Side-chain changes in a minibinder directed at a Bacteroidota carrier domain

The target was a carrier domain-containing protein from Bacteroidota, represented by this sequence: MEIEIFKAEMAELLEVDSVELTDELSSFECWDSLTILSIIALAGEKYNVTLSAAEINKSHTVGGLKELIKSKMS

The starting design was an 89-residue minibinder: SVVEEFIKELIEVFEEILEKERSGEEIDERDERRFRRSEIILRYLSGGEYFEIFVEEDGDVVIRAGEKFRGIRTVEDLIEFLKELLRQQ

Predicted structure:
Amino acid sequence: MEIEIFKAEMAELLEVDSVELTDELSSFECWDSLTILSIIALAGEKYNVTLSAAEINKSHTVGGLKELIKSKMS
Amino acid sequence: SVVEEFIKELIEVFEEILEKERSGEEIDERDERRFRRSEIILRYLSGGEYFEIFVEEDGDVVIRAGEKFRGIRTVEDLIEFLKELLRQQ
Repeated sequence: MEIEIFKAEMAELLEVDSVELTDELSSFECWDSLTILSIIALAGEKYNVTLSAAEINKSHTVGGLKELIKSKMS
Repeated sequence: SVVEEFIKELIEVFEEILEKERSGEEIDERDERRFRRSEIILRYLSGGEYFEIFVEEDGDVVIRAGEKFRGIRTVEDLIEFLKELLRQQ
């Protein structure tokens, strides 16, 4: 998993210019159940990883989400 | 199931959009952001088919989908597709 590719994907999904790994997920204006579901869809399609909403919420930050996905890839 | 949750959430989104169309309420930037996320979910649910959801100059919401789903053109069409998909779960 390439960090800069992941950040670009998240920025596009969250409709912001860029993200930092330290950014809190719940601080994004668009953070809602639909956004969480779209992240689950992206993870399944691109990384072949199954996420739950609970796991995503417990990740807290963009970096936490990256590590969650990475941990399930292997 | 997670797939059922996807379908139900999308139905809720587009039922709100349909109500706006029928009442003449404007489709705003928040609605358009929800379209972008919905396109991602629809691609996943459809096994990779593209869906484009946009607002025409007259304010109508239009769906343009890949060859397999060419009959899905309106919000009503999309809701009916989602309800059928939910029944198949």

All structures and effects on binding were computed rather than measured, and rested on how a predictive model judged the interface.

The first step changed binder tyrosine 44 to phenylalanine, in helix 2, and the predicted effect on binding was a loss. Tyr44 had rested against target Ala41 and Gly44. Although only a hydroxyl group was removed, the variant could not be placed reliably on the target, leaving no contacts to explain the result. The starting design remained the incumbent, the best design so far.

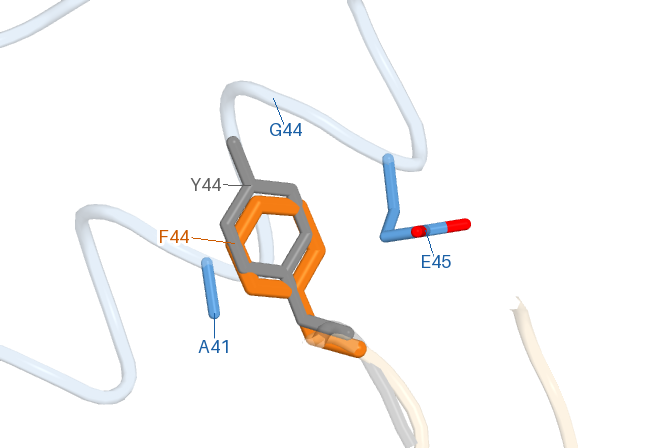
Tyrosine 44 to phenylalanine beside target Ala41, Gly44 and Glu45, with the old side chain gray, the new one orange and target residues blue. Each close-up shows one of several predicted models, with close polar atoms joined by dashes; only those that persist from model to model count as bonds in the text.

Next came arginine 37 to alanine, arginine 43 to lysine and tyrosine 44 to serine, a helix 2 combination predicted to reduce affinity. Binder Arg37 had hydrogen-bonded to the target's Leu13 backbone and Thr35 and formed a salt bridge with its Glu15, none of which an alanine side chain can do. Serine also removed the ring at position 44. No dependable binding mode emerged, and the changes were discarded.

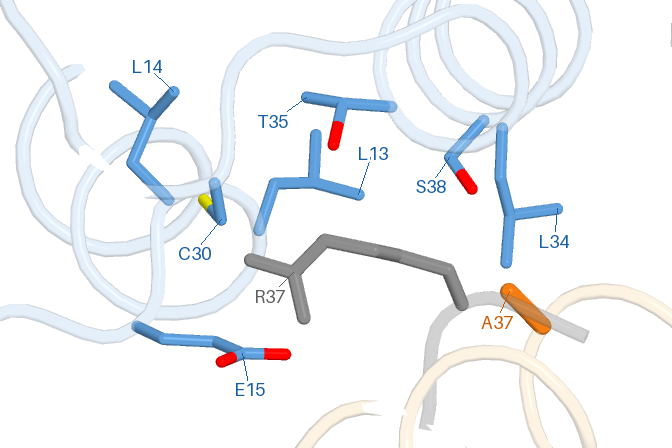
Arginine 37 to alanine, near target Leu13, Glu15 and Thr35.

With glutamate 5 to glutamine and leucine 10 to tyrosine in helix 1, and arginine 34 to leucine in helix 2, the complex was expected to form less readily. Binder Glu5 had grazed target Leu37, while binder Leu10 had brushed target Leu34 and binder Arg34 had packed against it. Tyrosine may have been too bulky, but the variant's position was too uncertain to tell. The incumbent stood.

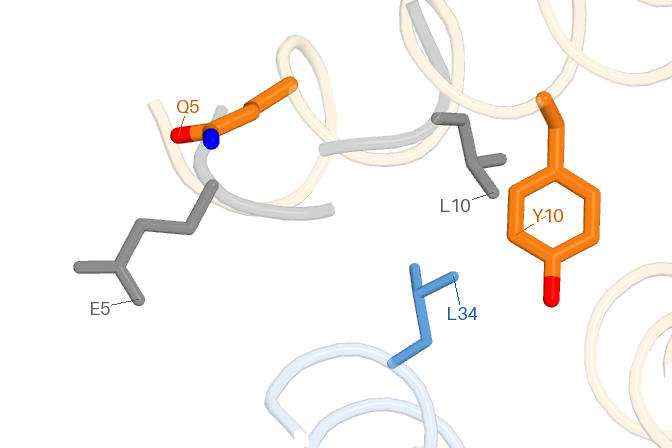
Leucine 10 to tyrosine and glutamate 5 to glutamine, with target Leu34.

Carrying valine 2 to isoleucine, glutamate 5 to valine and arginine 43 to lysine, the binder was predicted to attach more firmly. In helix 1, glancing contacts became real packing, Ile2 against target Ile40 and Val5 against target Leu37. In helix 2, Lys43 lay against target Glu45, where arginine had formed a salt bridge. Better coverage of the hydrophobic patch was a plausible cause, though no change was isolated. All three passed into the new incumbent.

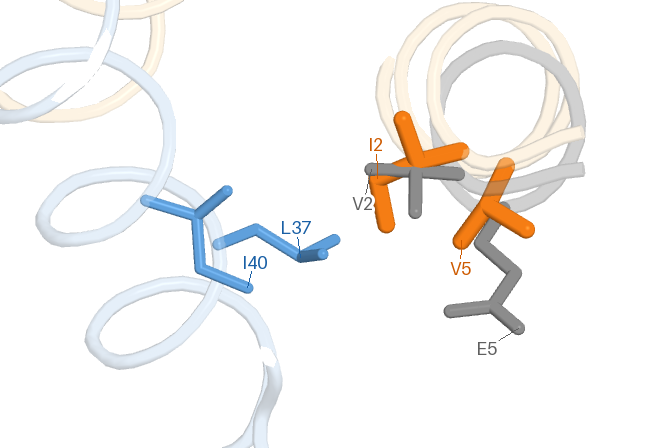
Valine 2 to isoleucine and glutamate 5 to valine, with target Leu37 and Ile40.

For phenylalanine 6 to methionine, made alone in helix 1, the model indicated greatly improved binding. Both side chains met target Leu37, Ile40 and Ala41, so the identity of the partners did not explain the gain. Flexible methionine may have followed this nonpolar surface more closely than a rigid ring could. Met6 was carried forward.

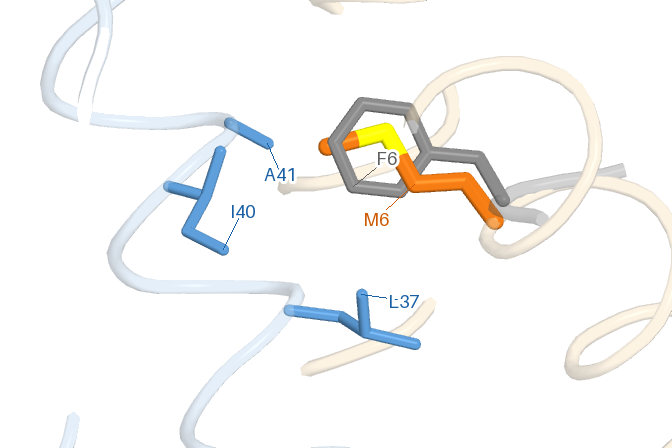
Phenylalanine 6 to methionine, with target Leu37, Ile40 and Ala41.

The model suggested that arginine 33 to glycine with tyrosine 44 to phenylalanine, both in helix 2, enhanced recognition of the target. Binder positions 33 and 36 largely withdrew from target Glu15, while Phe44 kept the tyrosine's contacts with target Ala41, Gly44 and Glu45. Binder Glu9, Arg37 and Ile40 gained packing against target Leu34, Leu13 and Ala41, respectively. Since Phe44 alone had been unfavorable in the starting design, the benefit may have come from Gly33 or depended on the altered background. Both changes joined the incumbent.

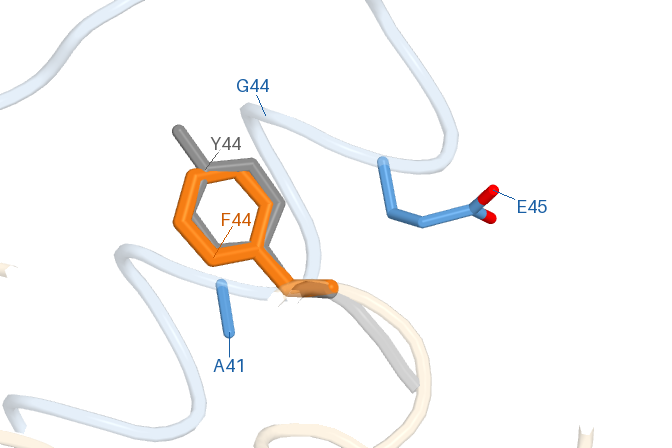
Tyrosine 44 to phenylalanine, with target Ala41, Gly44 and Glu45.

The computed call for arginine 37 to asparagine with serine 38 to tryptophan, neighbors in helix 2, was a loss. Asn37 kept the hydrogen bond to the target's Leu13 backbone and added one to its Ser38, but no longer reached its Cys30, Leu34 or Thr35. Trp38 settled on target Leu34, which binder Glu9 and Val13 left, and Glu9 lost its bond to target Ser33. The large ring may have displaced helix 1. New salt bridges from binder Arg30 and Arg34 did not compensate, and the pair was dropped.

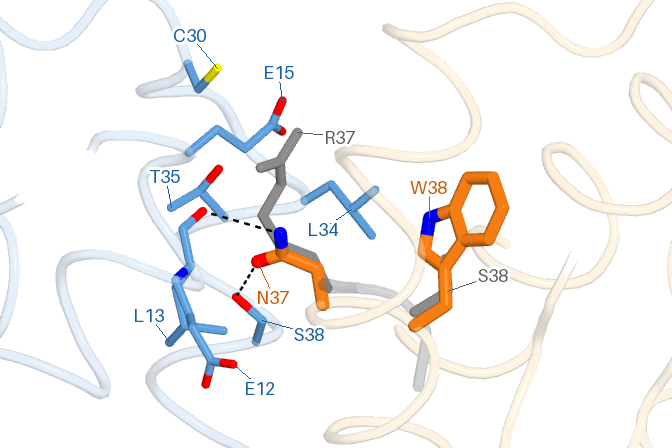
Arginine 37 to asparagine and serine 38 to tryptophan, near target Leu13, Leu34 and Ser38.

The variant combining arginine 37 to leucine and lysine 43 to tyrosine had lower predicted affinity. Leu37 preserved much of the arginine's packing but could not hydrogen-bond to target Leu13 or Thr35. Tyr43 still touched target Glu45, without the salt bridge that Lys43 made in the incumbent. Either polar loss could have mattered, and neither change was kept.

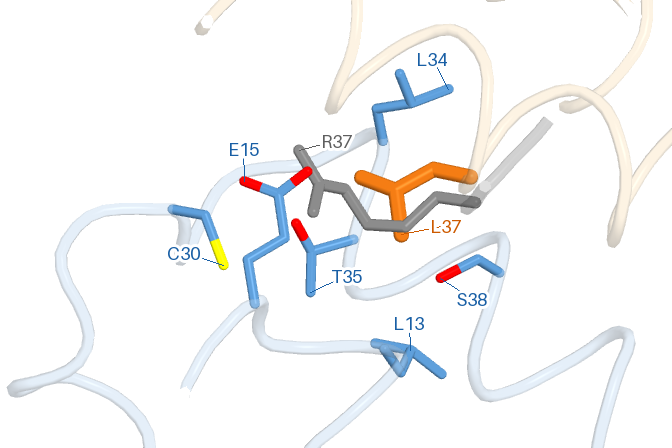
Arginine 37 to leucine, near target Leu13, Leu34, Thr35 and Ser38.

After arginine 34 to methionine and isoleucine 41 to leucine in helix 2, the complex was predicted to form less readily. Met34 lay on target Leu34 as arginine had, while Leu41 retained target Leu37 and Ser38 but lost Ala41. Isoleucine's branching may have suited this site better, although the charge removed at position 34 could also have contributed. The incumbent was retained.

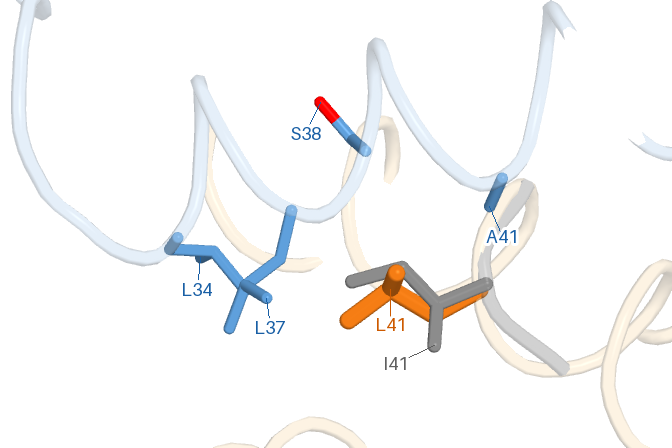
Isoleucine 41 to leucine, with target Leu34, Leu37, Ser38 and Ala41.

A binder bearing isoleucine 40 to methionine, isoleucine 41 to serine and phenylalanine 44 to isoleucine was expected to attach far less firmly. The original helix 2 residues had together surrounded target Ala41 and covered the adjoining surface. The variant had no well-defined placement and was set aside. Reshaping this hydrophobic cluster while introducing a small polar serine probably spoiled its fit.

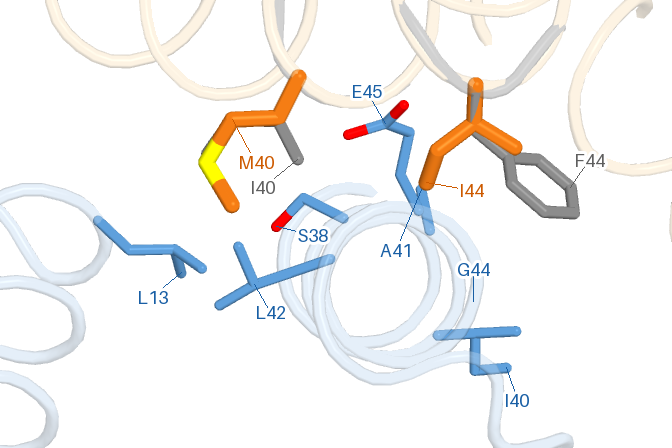
Phenylalanine 44 to isoleucine and isoleucine 40 to methionine, overlaid on the incumbent's pose near target Ala41, Leu42 and Gly44.

For arginine 37 to glutamate alone, the model reported impaired binding. Glu37 still hydrogen-bonded to target Thr35, but lost the bond to the target's Leu13 backbone and brought negative charge close to its Glu15 and Asp32. Repulsion and the missing bond likely outweighed a new salt bridge between binder Arg30 and target Asp32. Arg37 stayed.

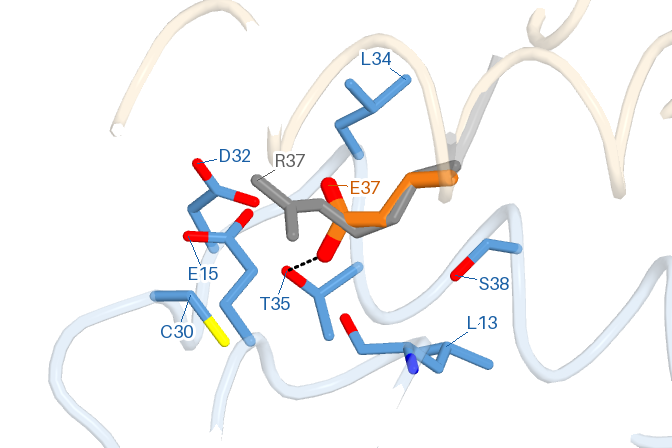
Arginine 37 to glutamate, near target Leu13, Glu15, Asp32 and Thr35.

According to the model, arginine 36 to glutamate, arginine 37 to histidine and phenylalanine 44 to alanine severely hindered recognition. His37 reproduced the arginine's contacts, which pointed tentatively to the other changes. Glu36 placed a like charge near target Glu15, Ala44 fell short of target Gly44, and binder Ile40 and Ile41 both lost touch with target Ala41. The incumbent was unchanged.

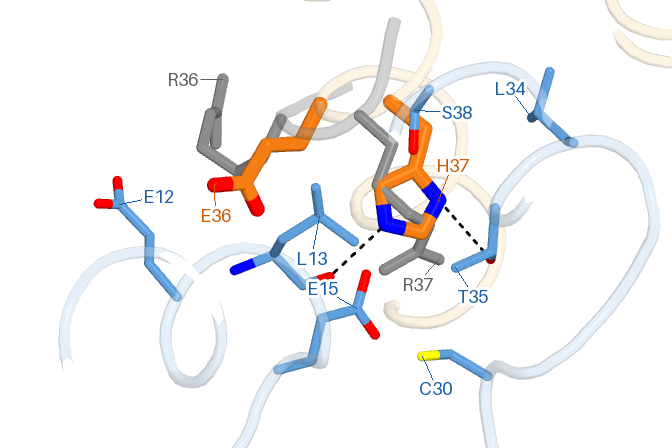
Arginine 37 to histidine and arginine 36 to glutamate, near target Glu12, Leu13, Glu15 and Thr35.

The binding prediction for glutamate 9 to lysine in helix 1 with arginine 36 to valine in helix 2 was essentially no change. Despite the reversed charge, Lys9 kept the hydrogen bond to target Ser33 and the packing against target Leu34 and Leu37, suggesting that reach and hydrogen bonding mattered more there than charge. Val36 met target Glu12, and binder Arg37 picked up contact with target Glu15. Without a clear advantage, the pair was not adopted.

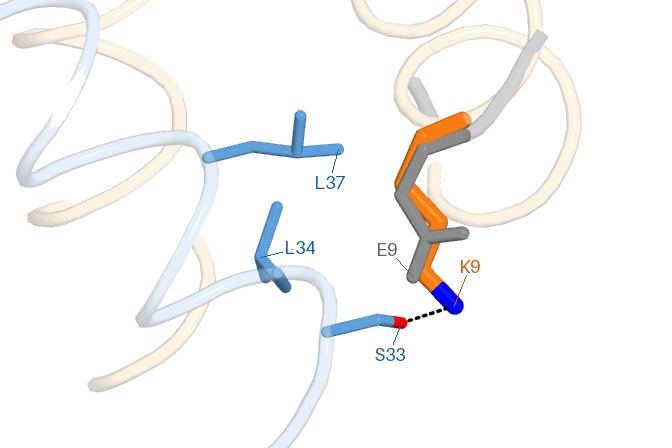
Glutamate 9 to lysine, with target Ser33, Leu34 and Leu37.

Together, arginine 34 to leucine, arginine 37 to leucine and phenylalanine 44 to alanine sharply reduced predicted affinity. No trustworthy arrangement of the complex was found. The changes removed both the group that bonded to target Leu13 and Thr35 and the ring over target Ala41 and Gly44, so helix 2 may have lost its hold at separate sites at once. None was retained.

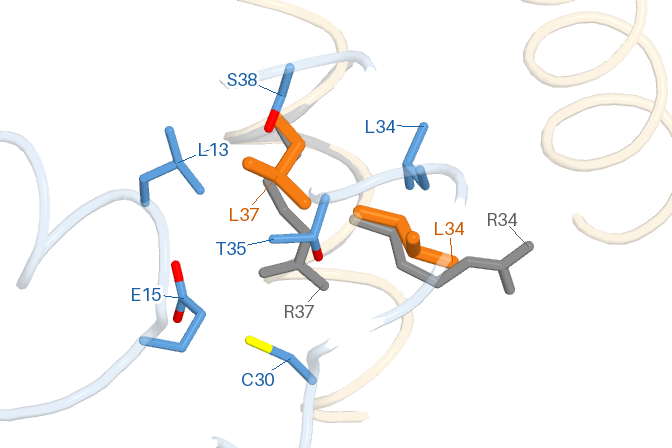
Arginines 37 and 34 to leucine, overlaid on the incumbent's pose near target Leu13, Leu34 and Thr35.

Upon changing glycine 33 to arginine, isoleucine 41 to valine and phenylalanine 44 to tyrosine, the complex was expected to form less readily. Binder Arg33 and Arg36 returned to target Glu15, and Tyr44 kept the ring's contacts. However, the shorter Val41 and its neighbor Ile40 lost target Ala41, while binder Ile2 and Val13 left target Leu37 and Leu34, respectively. As in the sixth step, contact with target Glu15 appeared to trade against hydrophobic packing, though valine confounded the comparison. The incumbent held.

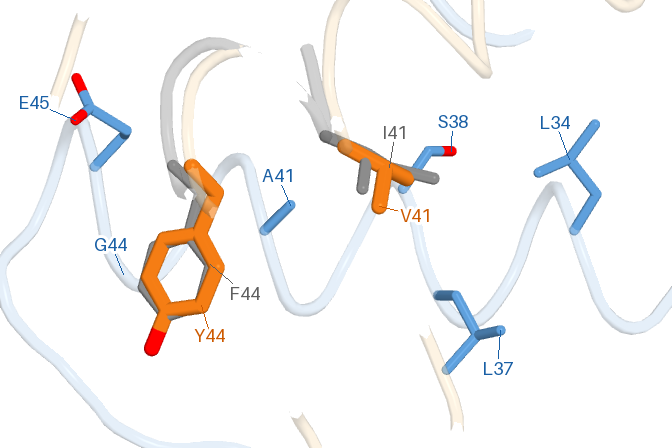
Isoleucine 41 to valine and phenylalanine 44 to tyrosine, near target Leu37, Ala41 and Gly44.

With arginine 34 to methionine, arginine 37 to tyrosine and phenylalanine 44 to serine, the binder was predicted to hold the target much less firmly. Its orientation was unresolved, so any explanation rested on the old contacts. A rigid tyrosine may have fitted poorly between target Leu13 and Thr35, and serine offered little to replace the ring over target Gly44. The variant was rejected.

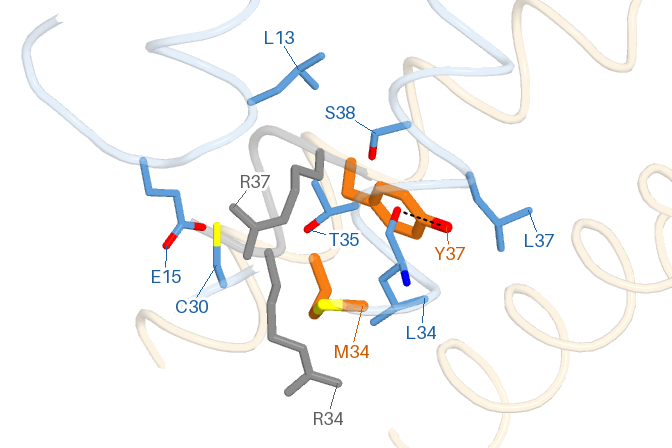
Arginine 37 to tyrosine and arginine 34 to methionine, near target Leu13, Cys30, Leu34 and Thr35.

For valine 5 to isoleucine, isoleucine 40 to glycine and lysine 43 to asparagine, the model returned impaired binding. Ile5 still met target Leu37. Binder Ile40 had spanned target Leu13, Ser38, Ala41 and Leu42, whereas glycine only skimmed Ala41 and may also have loosened the helix. Asn43 touched target Glu45 but could not form a salt bridge. These changes were not carried forward.

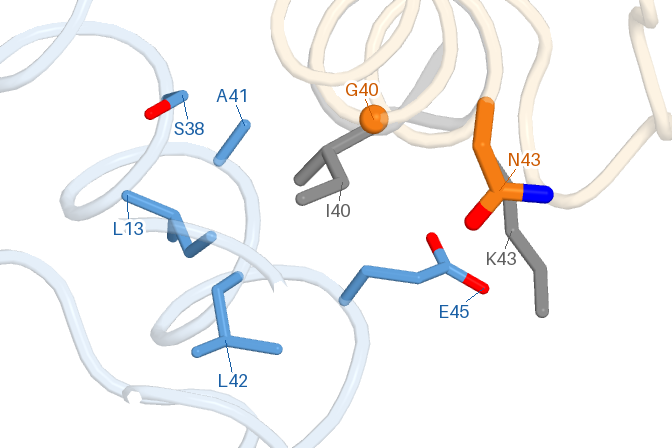
Isoleucine 40 to glycine and lysine 43 to asparagine, near target Leu13, Ala41, Leu42 and Glu45.

The best design overall was the incumbent established in the sixth step, which carried Ile2, Val5, Met6, Gly33, Lys43 and Phe44. Its interface was modelled with confidence, and its predicted binding was far better than that of the start.

Its sequence was: SIVEVMIKELIEVFEEILEKERSGEEIDERDEGRFRRSEIILKFLSGGEYFEIFVEEDGDVVIRAGEKFRGIRTVEDLIEFLKELLRQQ

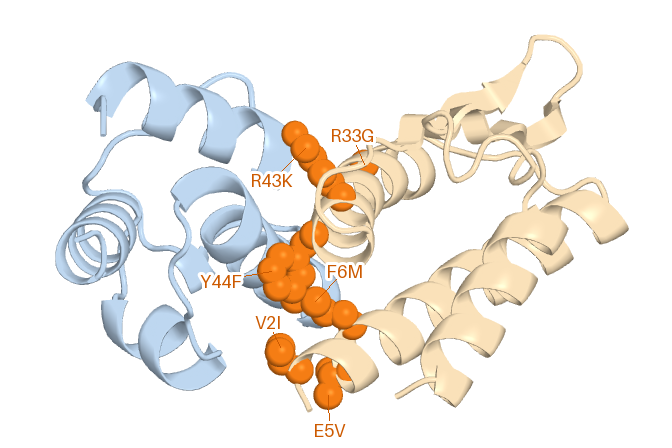
The final complex, with the target pale blue, the binder pale orange and side chains that differ from the start as orange spheres.

On binder helix 1, the predictions favored aliphatic or flexible nonpolar side chains at positions 2, 5 and 6, covering target Leu37, Ile40 and Ala41. Met6 gave the only gain traceable to a single change. Binder Val13 and, from helix 2, Arg34 covered target Leu34, while position 9 appeared to accept a long polar residue of either charge that could reach target Ser33.

On helix 2, they favored arginine at 37, combining extended packing with hydrogen bonds to the target's Leu13 backbone and Thr35. They also favored isoleucines at 40 and 41 around target Ser38 and Ala41, a positive residue at 43 facing target Glu45, and an aromatic ring at 44 over the small target residues Ala41 and Gly44, best as phenylalanine paired with Gly33. They weighed against acidic side chains near target Glu15 and Asp32, and against shrinking or reshaping the cluster at binder positions 40, 41 and 44. Most of these preferences were inferred from combined changes, but every large predicted loss included removal of the ring at position 44.